# Fitting a nanobody to folylpolyglutamate synthase/dihydropteroate synthase

A protein surface that mixes amides and acids with hydrocarbon poses an awkward problem: a binder must cover the greasy parts without stranding polar groups away from water. This site on folylpolyglutamate synthase/dihydropteroate synthase from Pseudomonadota spreads that mixture across helices, strands and loops. All structures and outcomes here come from computation, not measurement.

The target sequence: MAPKNNPLKLNPLQLRTLTILQGLASIPGTAVQEPNGEITIVQFPQPHGDHFHLGNAVVATKDTTGLFNEAVWNALARKGLARTDWPHRITLTIDGLQYNTGLAGEIFHASGH

The starting nanobody: EVQLVESGGGLVQPGGSLRLSCAASGFTFSEYVMSWVRQAPGKGLEWIGRIFVFGNKYYNPSLKSLVTISRDNSKNTLYLQMNSLRAEDTATYYCARVRPYNGRKKMIGLEGIDYWGQGTTVTVSS

This is the structural model for those sequences.
Amino acid sequence: MAPKNNPLKLNPLQLRTLTILQGLASIPGTAVQEPNGEITIVQFPQPHGDHFHLGNAVVATKDTTGLFNEAVWNALARKGLARTDWPHRITLTIDGLQYNTGLAGEIFHASGH
Amino acid sequence: EVQLVESGGGLVQPGGSLRLSCAASGFTFSEYVMSWVRQAPGKGLEWIGRIFVFGNKYYNPSLKSLVTISRDNSKNTLYLQMNSLRAEDTATYYCARVRPYNGRKKMIGLEGIDYWGQGTTVTVSS
């Protein structure tokens, strides 16, 4: 499931994980905006059965496997999309926030609409 | 073809509020980072802020308390809410699209804008 534009050649697990981190960055209470515009994820929602809630959206638990994978965090950091303090927090850089993964519609589902 | 059409400009009294809209077409709006920029008469371009695909916002620090950027992906529309307007906020306001990530670092401010609207003029005067 390749995005239209993937200049850093993220693999599927990295793309899914970045997409979820971008969503978490947008949820009040899960993230803190740094003075330089970068966003640090400070809280991860707990799964509810085979999914978890992200604001008004639902994410399948199976899509979250990279979220707690140190190698995935390190790969995003090497590619300039994140800065990491494993296992405590991960910060999306401006490039990480802007990277178009193309997966938002496949990962985030509307809840109760 | 890509189109960005601003609306909502006009005359407003000092202390007033105004909401600008930008109708987008010709591209998948929900996949693009978007920005607002303004230009006061006789002055250079001033970046107001940008809104990322998932709704995160980053503002010019000097304007952060005066403006709010939002988007409605279901309507392909970008918004700028301005409050407590002053004469110095008189300007033409432009909707702008930020190009997809292309390997260049720190694409903030005016850098990375690949398409501009024609602008809408806001005049703050008694």
């Amino acid at each position: 499931m390749a995005p239209k534009n993937n200049p850093l050649k993220l693999n599927p697990l990295q793309l899914r994980t970045l997409t979820i981190l971008q969503g978490l960055a947008s949820i009040p209470g899960t993230a803190v905006q740094e003075p330089n515009g970068e966003i640090t994820i400070v809280q991860f929602p707990q799964p509810h059965g085979d999914h978890f809630h992200l604001g008004n959206a639902v994410v399948a638990t199976k899509d979250t496997t990279g979220l707690f994978n140190e190698a995935v965090w390190n790969a995003l950091a090497r590619k300039g999309l994140a800065r990491t303090d494993w296992p405590h927090r991960i910060t999306l850089t401006i490039d990480g926030l802007q990277y178009n993964t193309g997966l938002a519609g496949e990962i985030f589902h509307a809840s109760g609409h | 073809e890509v189109q960005l059409v601003e609306s909502g400009g006009g005359l407003v009294q000092p202390g007033g509020s105004l909401r600008l809209s930008c109708a987008a077409s010709g591209f998948t709006f929900s996949e693009y980072v978007m920005s607002w920029v303004r230009q006061a008469p006789g002055k250079g371009l001033e970046w107001i802020g940008r809104i990322f695909v998932f709704g995160n916002k980053y503002y010019n620090p000097s304007l952060k308390s005066l403006v709010t950027i939002s988007r409605d992906n279901s309507k392909n529309t970008l918004y700028l809410q301005m409050n407590s307007l002053r004469a110095e906020d008189t300007a033409t306001y432009y909707c702008a699209r930020v190009r997809p990530y292309n390997g260049r670092k720190k694409m903030i401010g005016l850098e990375g804008i690949d398409y501009w609207g024609q602008g809408t003029t806001v005049t703050v005067s008694s």

Numbering runs sequentially along each chain, without an antibody scheme, and substitutions are always in the binder. Of its three binding loops, CDR1 starts beside target Q98 and N100, CDR2 reaches the helix around target G23 and nearby strands, and CDR3 meets target P7, L8 and the I94–Y99 stretch.

## CDR2 and its neighbouring loops

The first trial, F54T+Y101N+I108F, ranks worse than the start and yields no reliable binding arrangement. Binder F54 originally rests against target Q22, G23, A104 and F108, while binder Y101 covers target P7, L8, D95 and Y99. Shrinking both rings plausibly sacrifices buried surface, though added bulk beside target I94 could also matter.

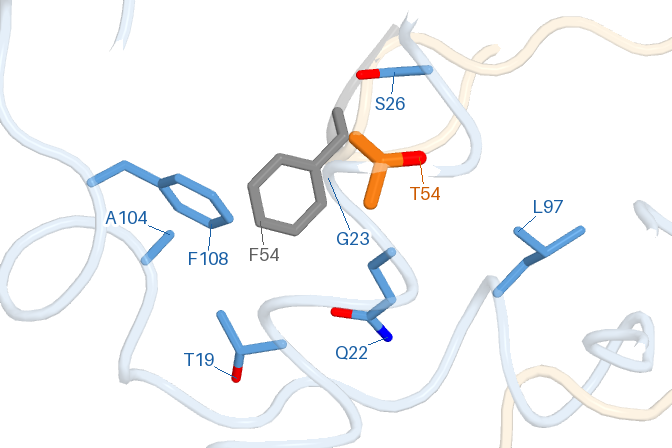
F54T overlaid on the earlier pose near target Q22, G23 and F108, with the old side chain gray, the new one orange and target residues blue. Only one of the repeated predictions is pictured each time, with dashes for its possible hydrogen bonds; the discussion ignores those that don't recur across predictions.

T28I+V33I+N56D is predicted to be harmful. Binder T28 has no consistent partner, V33 touches target Q98, and N56 hydrogen-bonds to the backbone of target A25. Aspartate lacks asparagine's donor group, a possible cause, but the variant's placement is uncertain.

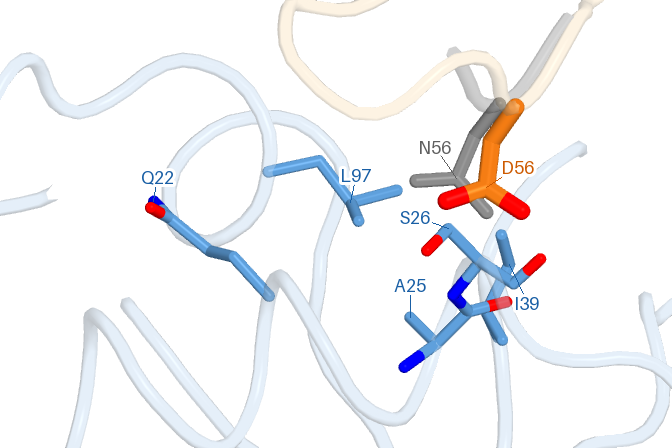
N56D beside target A25, S26 and I39.

K57A ranks better and becomes the best design so far. This position hydrogen-bonds to target Q33 through its backbone, so alanine keeps the bond. Elsewhere, binder Y58 gains contact with target I94, and binder M107 gains a backbone hydrogen bond to target Q98. The benefit may therefore be indirect.

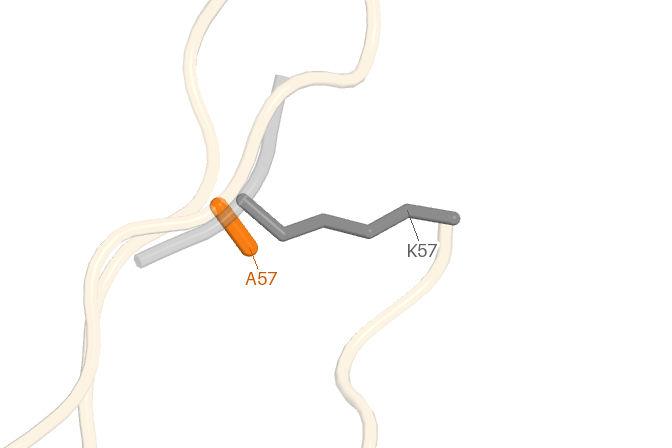
K57A, with no target residue close enough to draw.

N56D+Y101F+K105F is predicted to be very damaging, leaving no dependable model of the complex. It removes the donor at binder position 56, the hydroxyl at 101 and a positive charge that grazes target D95. Their effects cannot be separated here.

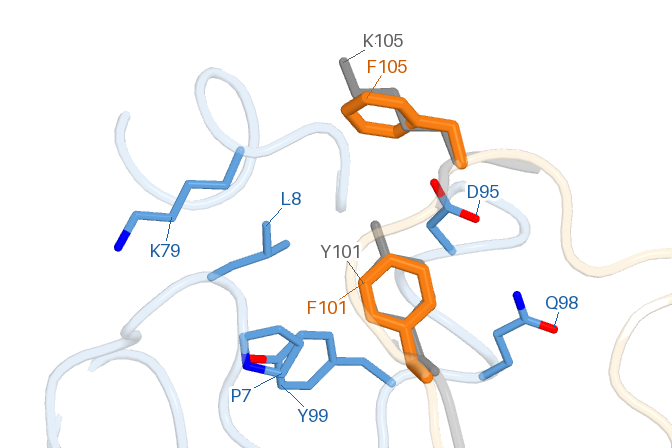
Y101F+K105F among target P7, L8, D95 and Y99.

N56G alone ranks far worse. The asparagine bonds to target A25 and lies against S26 and I39. The variant cannot be placed reliably, but glycine has no side chain to supply those contacts and may also loosen the loop.

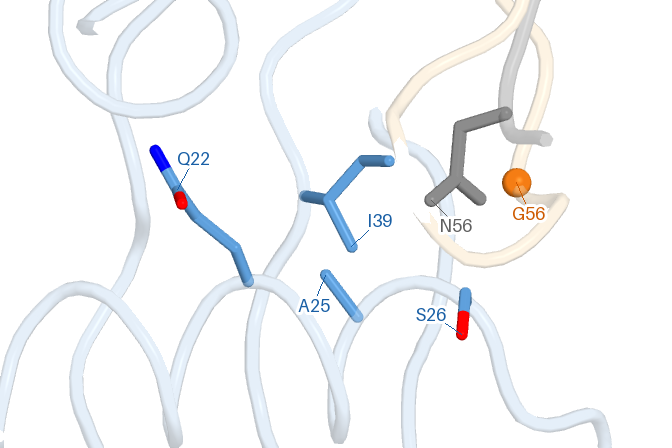
N56G near target A25, S26 and I39.

With E31T+F52T+F54Q, the nanobody is predicted to bind much more weakly, and its position is unresolved. Binder E31 bonds to target N100 through backbone, which threonine could preserve. Losing the rings seems costlier, since binder F52 covers target L97 and Q98 and binder F54 covers the patch around target G23.

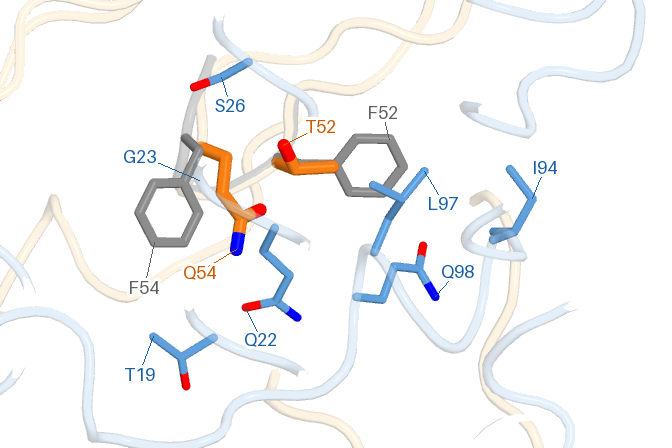
F54Q+F52T overlaid on the earlier pose near target Q22, G23, L97 and Q98.

F54L+Y58R+G103I ranks far worse, with no convincing fit. It shrinks F54, puts a charge where Y58 meets target N36, G37 and I94, and enlarges a glycine near target P7. Any of these could be responsible.

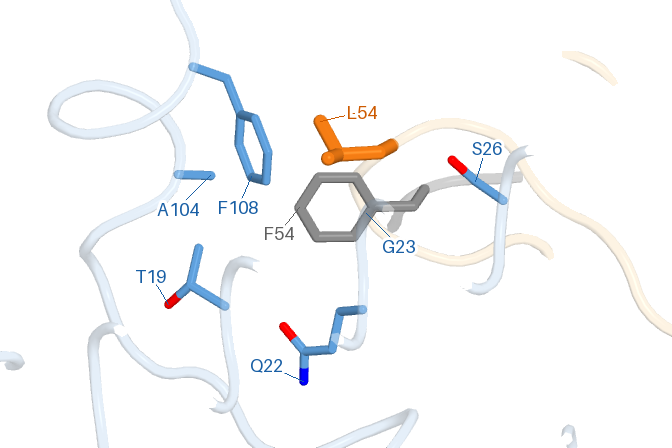
F54L facing target Q22, G23, A104 and F108.

N56Y is predicted to be harmful. Tyrosine hydrogen-bonds to target Q33 and touches Q33, I39 and L97, but gives up the A25 bond and the S26 contact. Binder Y58 also loses target I94. Together with the glycine result, this suggests that a compact amide suits this spot beside the helix.

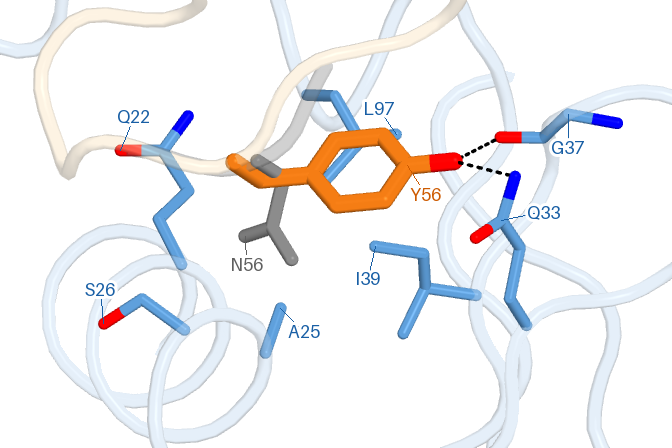
N56Y among target A25, Q33, I39 and L97.

The combination F52M+F54T+N56Y ranks far worse and has no trustworthy pose. N56Y alone costs less, so replacing the rings that cover target L97 and G23 probably adds to the damage.

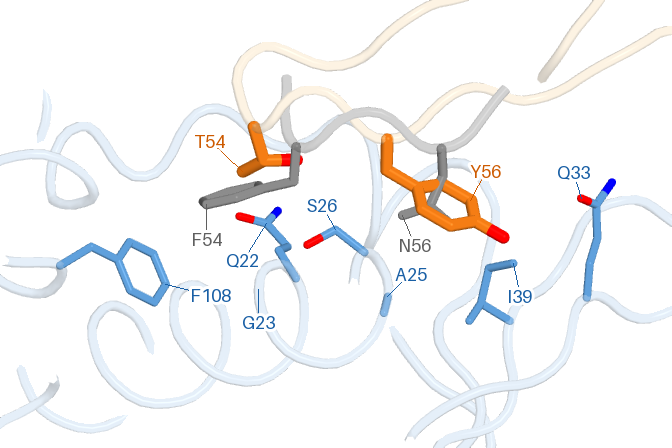
N56Y+F54T near target G23, S26, Q33 and F108.

## Around target Q98 and G23

R50E+N102H+M107F is predicted to be strongly damaging. Binder R50 and the backbone of M107 both hydrogen-bond to target Q98, while N102 only brushes target N5 and P7. Swapping arginine for a shorter acid could disrupt that network, although the new contacts cannot be read with confidence.

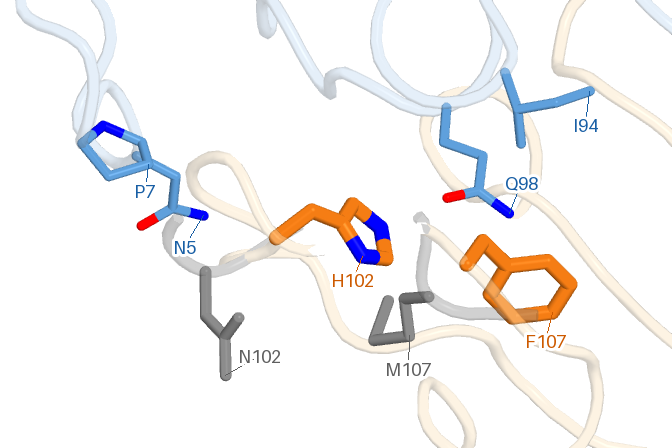
N102H+M107F with target N5, P7, I94 and Q98.

On its own, F54L ranks far worse, and the complex is poorly defined. Leucine is still hydrophobic, so greasiness alone seems insufficient. Target G23 has no side chain, and a flat ring probably covers the surface it forms with Q22, A104 and F108 better than a branched group can.

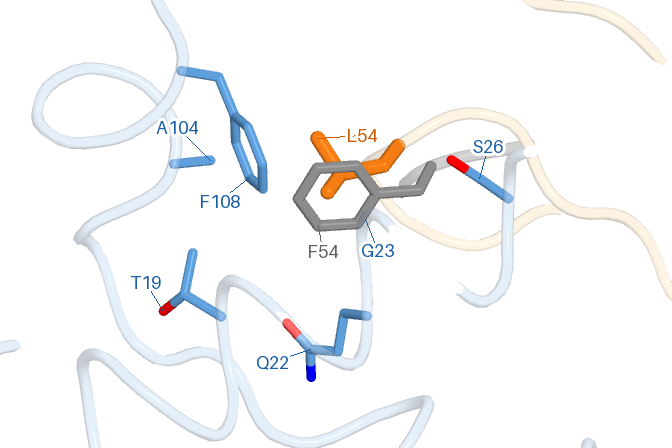
F54L beside target Q22, G23, A104 and F108.

M107Q is predicted to be tolerated, ranking about level, and is not carried forward. The backbone bond to target Q98 gives way to glancing contacts with D95 and Q98, while binder I108 replaces Y58 against target I94. Methionine itself appears dispensable here.

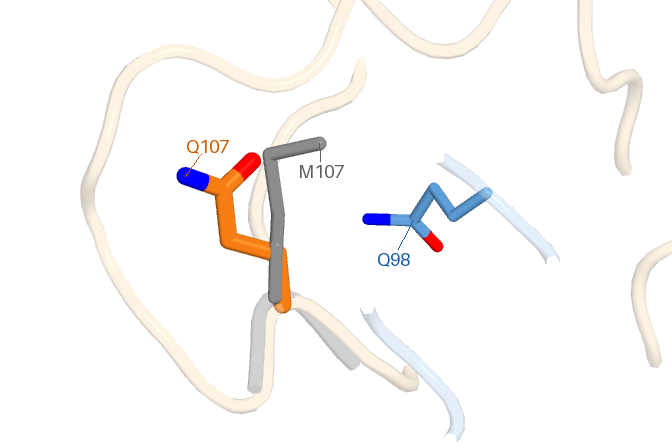
M107Q next to target Q98.

## Along the helix bearing target I94 and D95

F52Y+Y101F+I108Y is predicted to be advantageous, and all three join K57A in the best design so far. Binder Y52 still covers target L97 and Q98. F101 keeps target L8, D95 and Y99 but loses P7 and the backbone bond to N5. Binder Y108 now rests on target I94 and hydrogen-bonds to D95, a natural pairing for a ring tipped with a hydroxyl. That may offset binder N56 losing target A25 and I39, but no substitution is isolated.

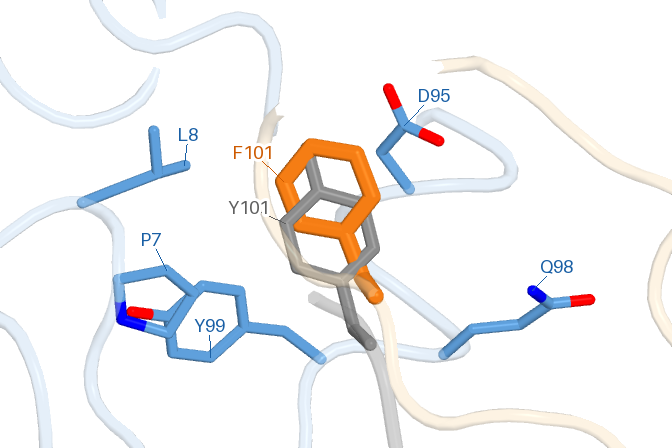
Y101F among target P7, L8, D95 and Y99.

The reversal F101Y ranks about the same, so phenylalanine stays. Either ring touches target L8, D95 and Y99, although binder A57 loses its bond to target Q33 in this variant. The preceding gain thus probably comes from position 52, position 108 or both.

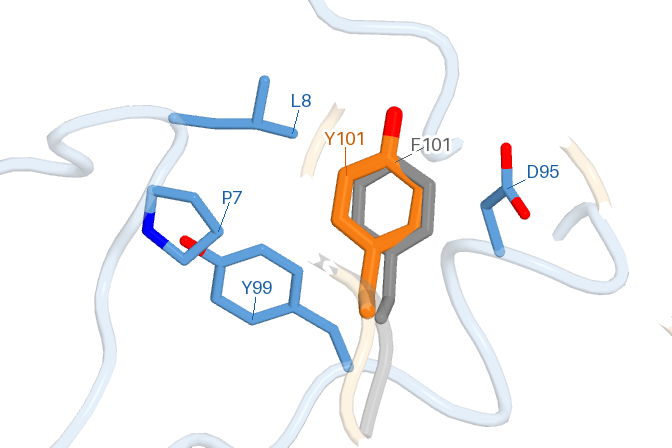
F101Y beside target L8, D95 and Y99.

E31N+V98H+K106R is predicted to bind far more weakly, with no settled orientation. Beforehand, binder E31 has its backbone bond to target N100, and binder V98 and K106 only skim target Q98 and D95, respectively. These contacts do not explain so large a loss.

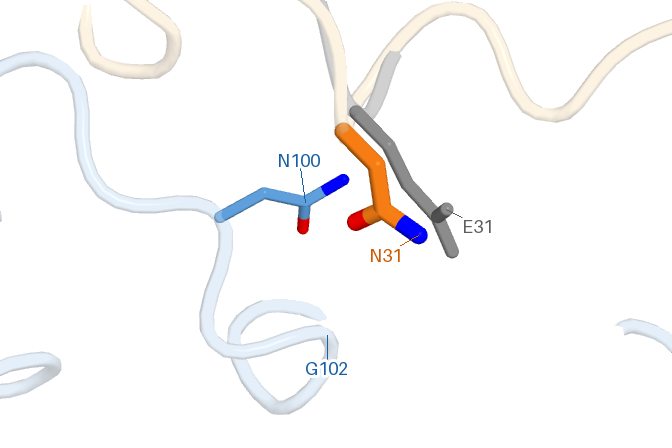
E31N near target N100 and G102.

Y52R+N102V+Y108P ranks far worse and gives no credible complex. Arginine puts a charge beside target L97, and valine alters a light contact with target P7. Proline cannot reproduce tyrosine's bond to target D95 and may also distort CDR3. The blame could be shared.

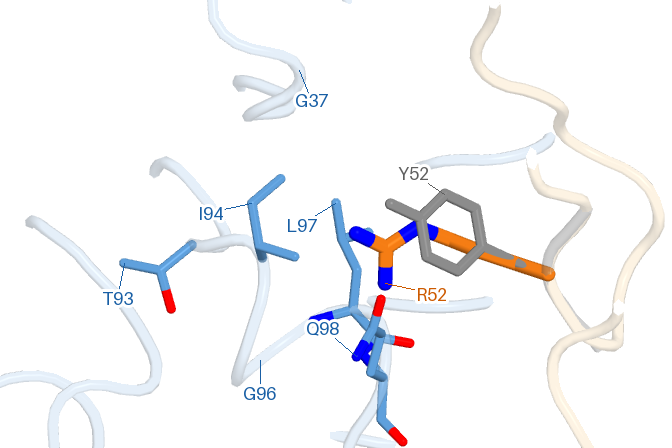
Y52R overlaid on the earlier pose near target I94, L97 and Q98.

## CDR2 between the target's strands and helices

Y58W is predicted to be harmful. Tryptophan keeps target N36 and G37 and reaches I94, while binder R50 loses its own contact with I94 and binder M107 gains one with target Q98. The larger ring may compete with R50 for space, but the contacts offer no clear explanation.

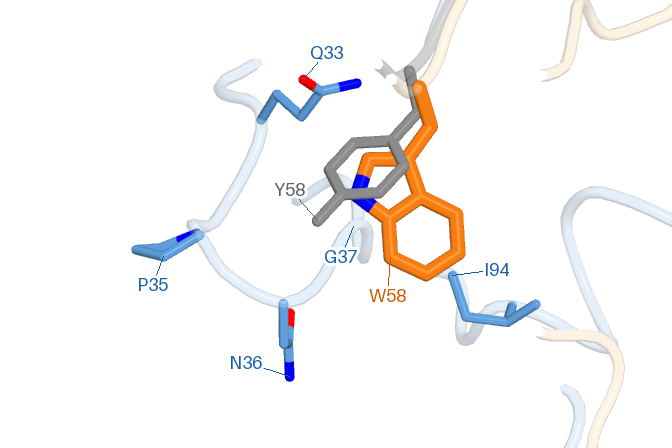
Y58W beside target N36, G37 and I94.

Y52L+V53F+F101Y ranks far better and is carried forward. Binder V53 has no persistent target contact, whereas F53 reaches target Q22, Q98, Y99 and N100, bridging the two helical regions. Binder L52 retains target L97 and Q98. The pose shifts: Y101 adds target P7, a hydrogen bond to D95 and backbone bonds to N5 and N100. Binder N56 regains target A25 and Y58 bonds to the backbone of target G37, while A57 loses its bond to target Q33.

The new ring at 53 is an appealing explanation, since F101Y alone makes little difference. However, the smaller leucine may give it room, and the three substitutions could depend on one another.

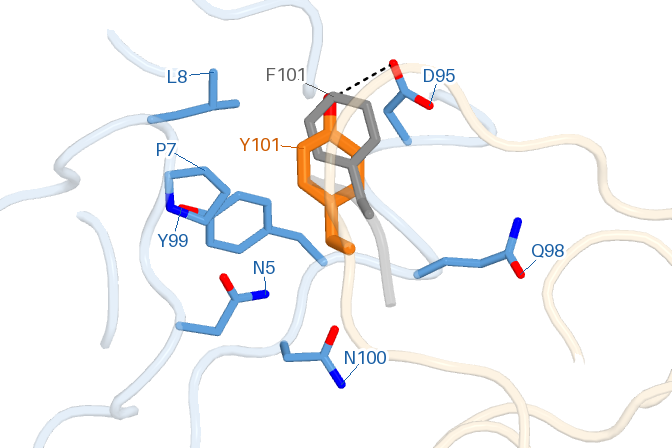
F101Y among target N5, P7, D95, Y99 and N100.

## The whole interface

The best design overall carries F52L+V53F+K57A+I108Y, with position 101 back at its original tyrosine. It ranks far better than the start, and its interface is predicted with confidence.

Its sequence: EVQLVESGGGLVQPGGSLRLSCAASGFTFSEYVMSWVRQAPGKGLEWIGRILFFGNAYYNPSLKSLVTISRDNSKNTLYLQMNSLRAEDTATYYCARVRPYNGRKKMYGLEGIDYWGQGTTVTVSS

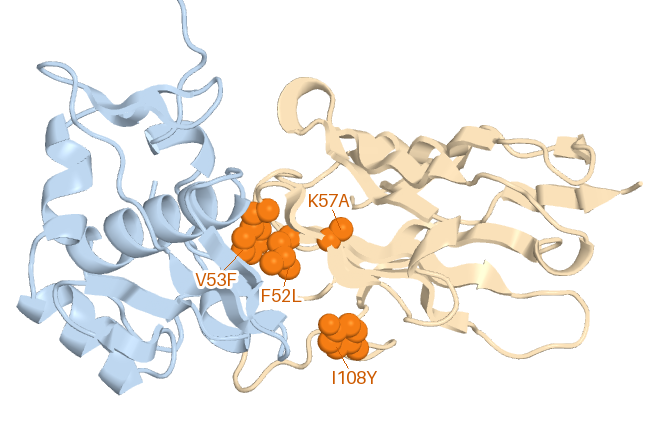
The final complex, with the target pale blue, the binder pale orange and side chains that differ from the start as orange spheres.

The predictions favor a hydrophobic CDR2 centre bordered by hydrogen bonds. Single substitutions argue most clearly for a flat phenylalanine at binder position 54, over target G23, and a compact asparagine at 56, beside target A25. Leucine at 52 and phenylalanine at 53 do well together alongside Y101, and tyrosine is preferred to tryptophan at 58. Alanine outranks lysine at 57.

In CDR3, the favored designs keep an aromatic ring at 101 against target L8, D95 and Y99. They also surround target Q98, which in the final model hydrogen-bonds to binder R50 and the backbone of K106. Binder position 107 tolerates glutamine, and the case for Y108 is uncertain, since it is not among the final model's main contacts.

The changes to avoid, by these predictions, are removing the ring at 54 and replacing the amide at 56 with glycine or a bulky ring. Reversing the charge at 50 is also suspect, though it appears only in combination. Added bulk seems useful where it reaches uncovered target surface while leaving neighbouring polar groups their partners.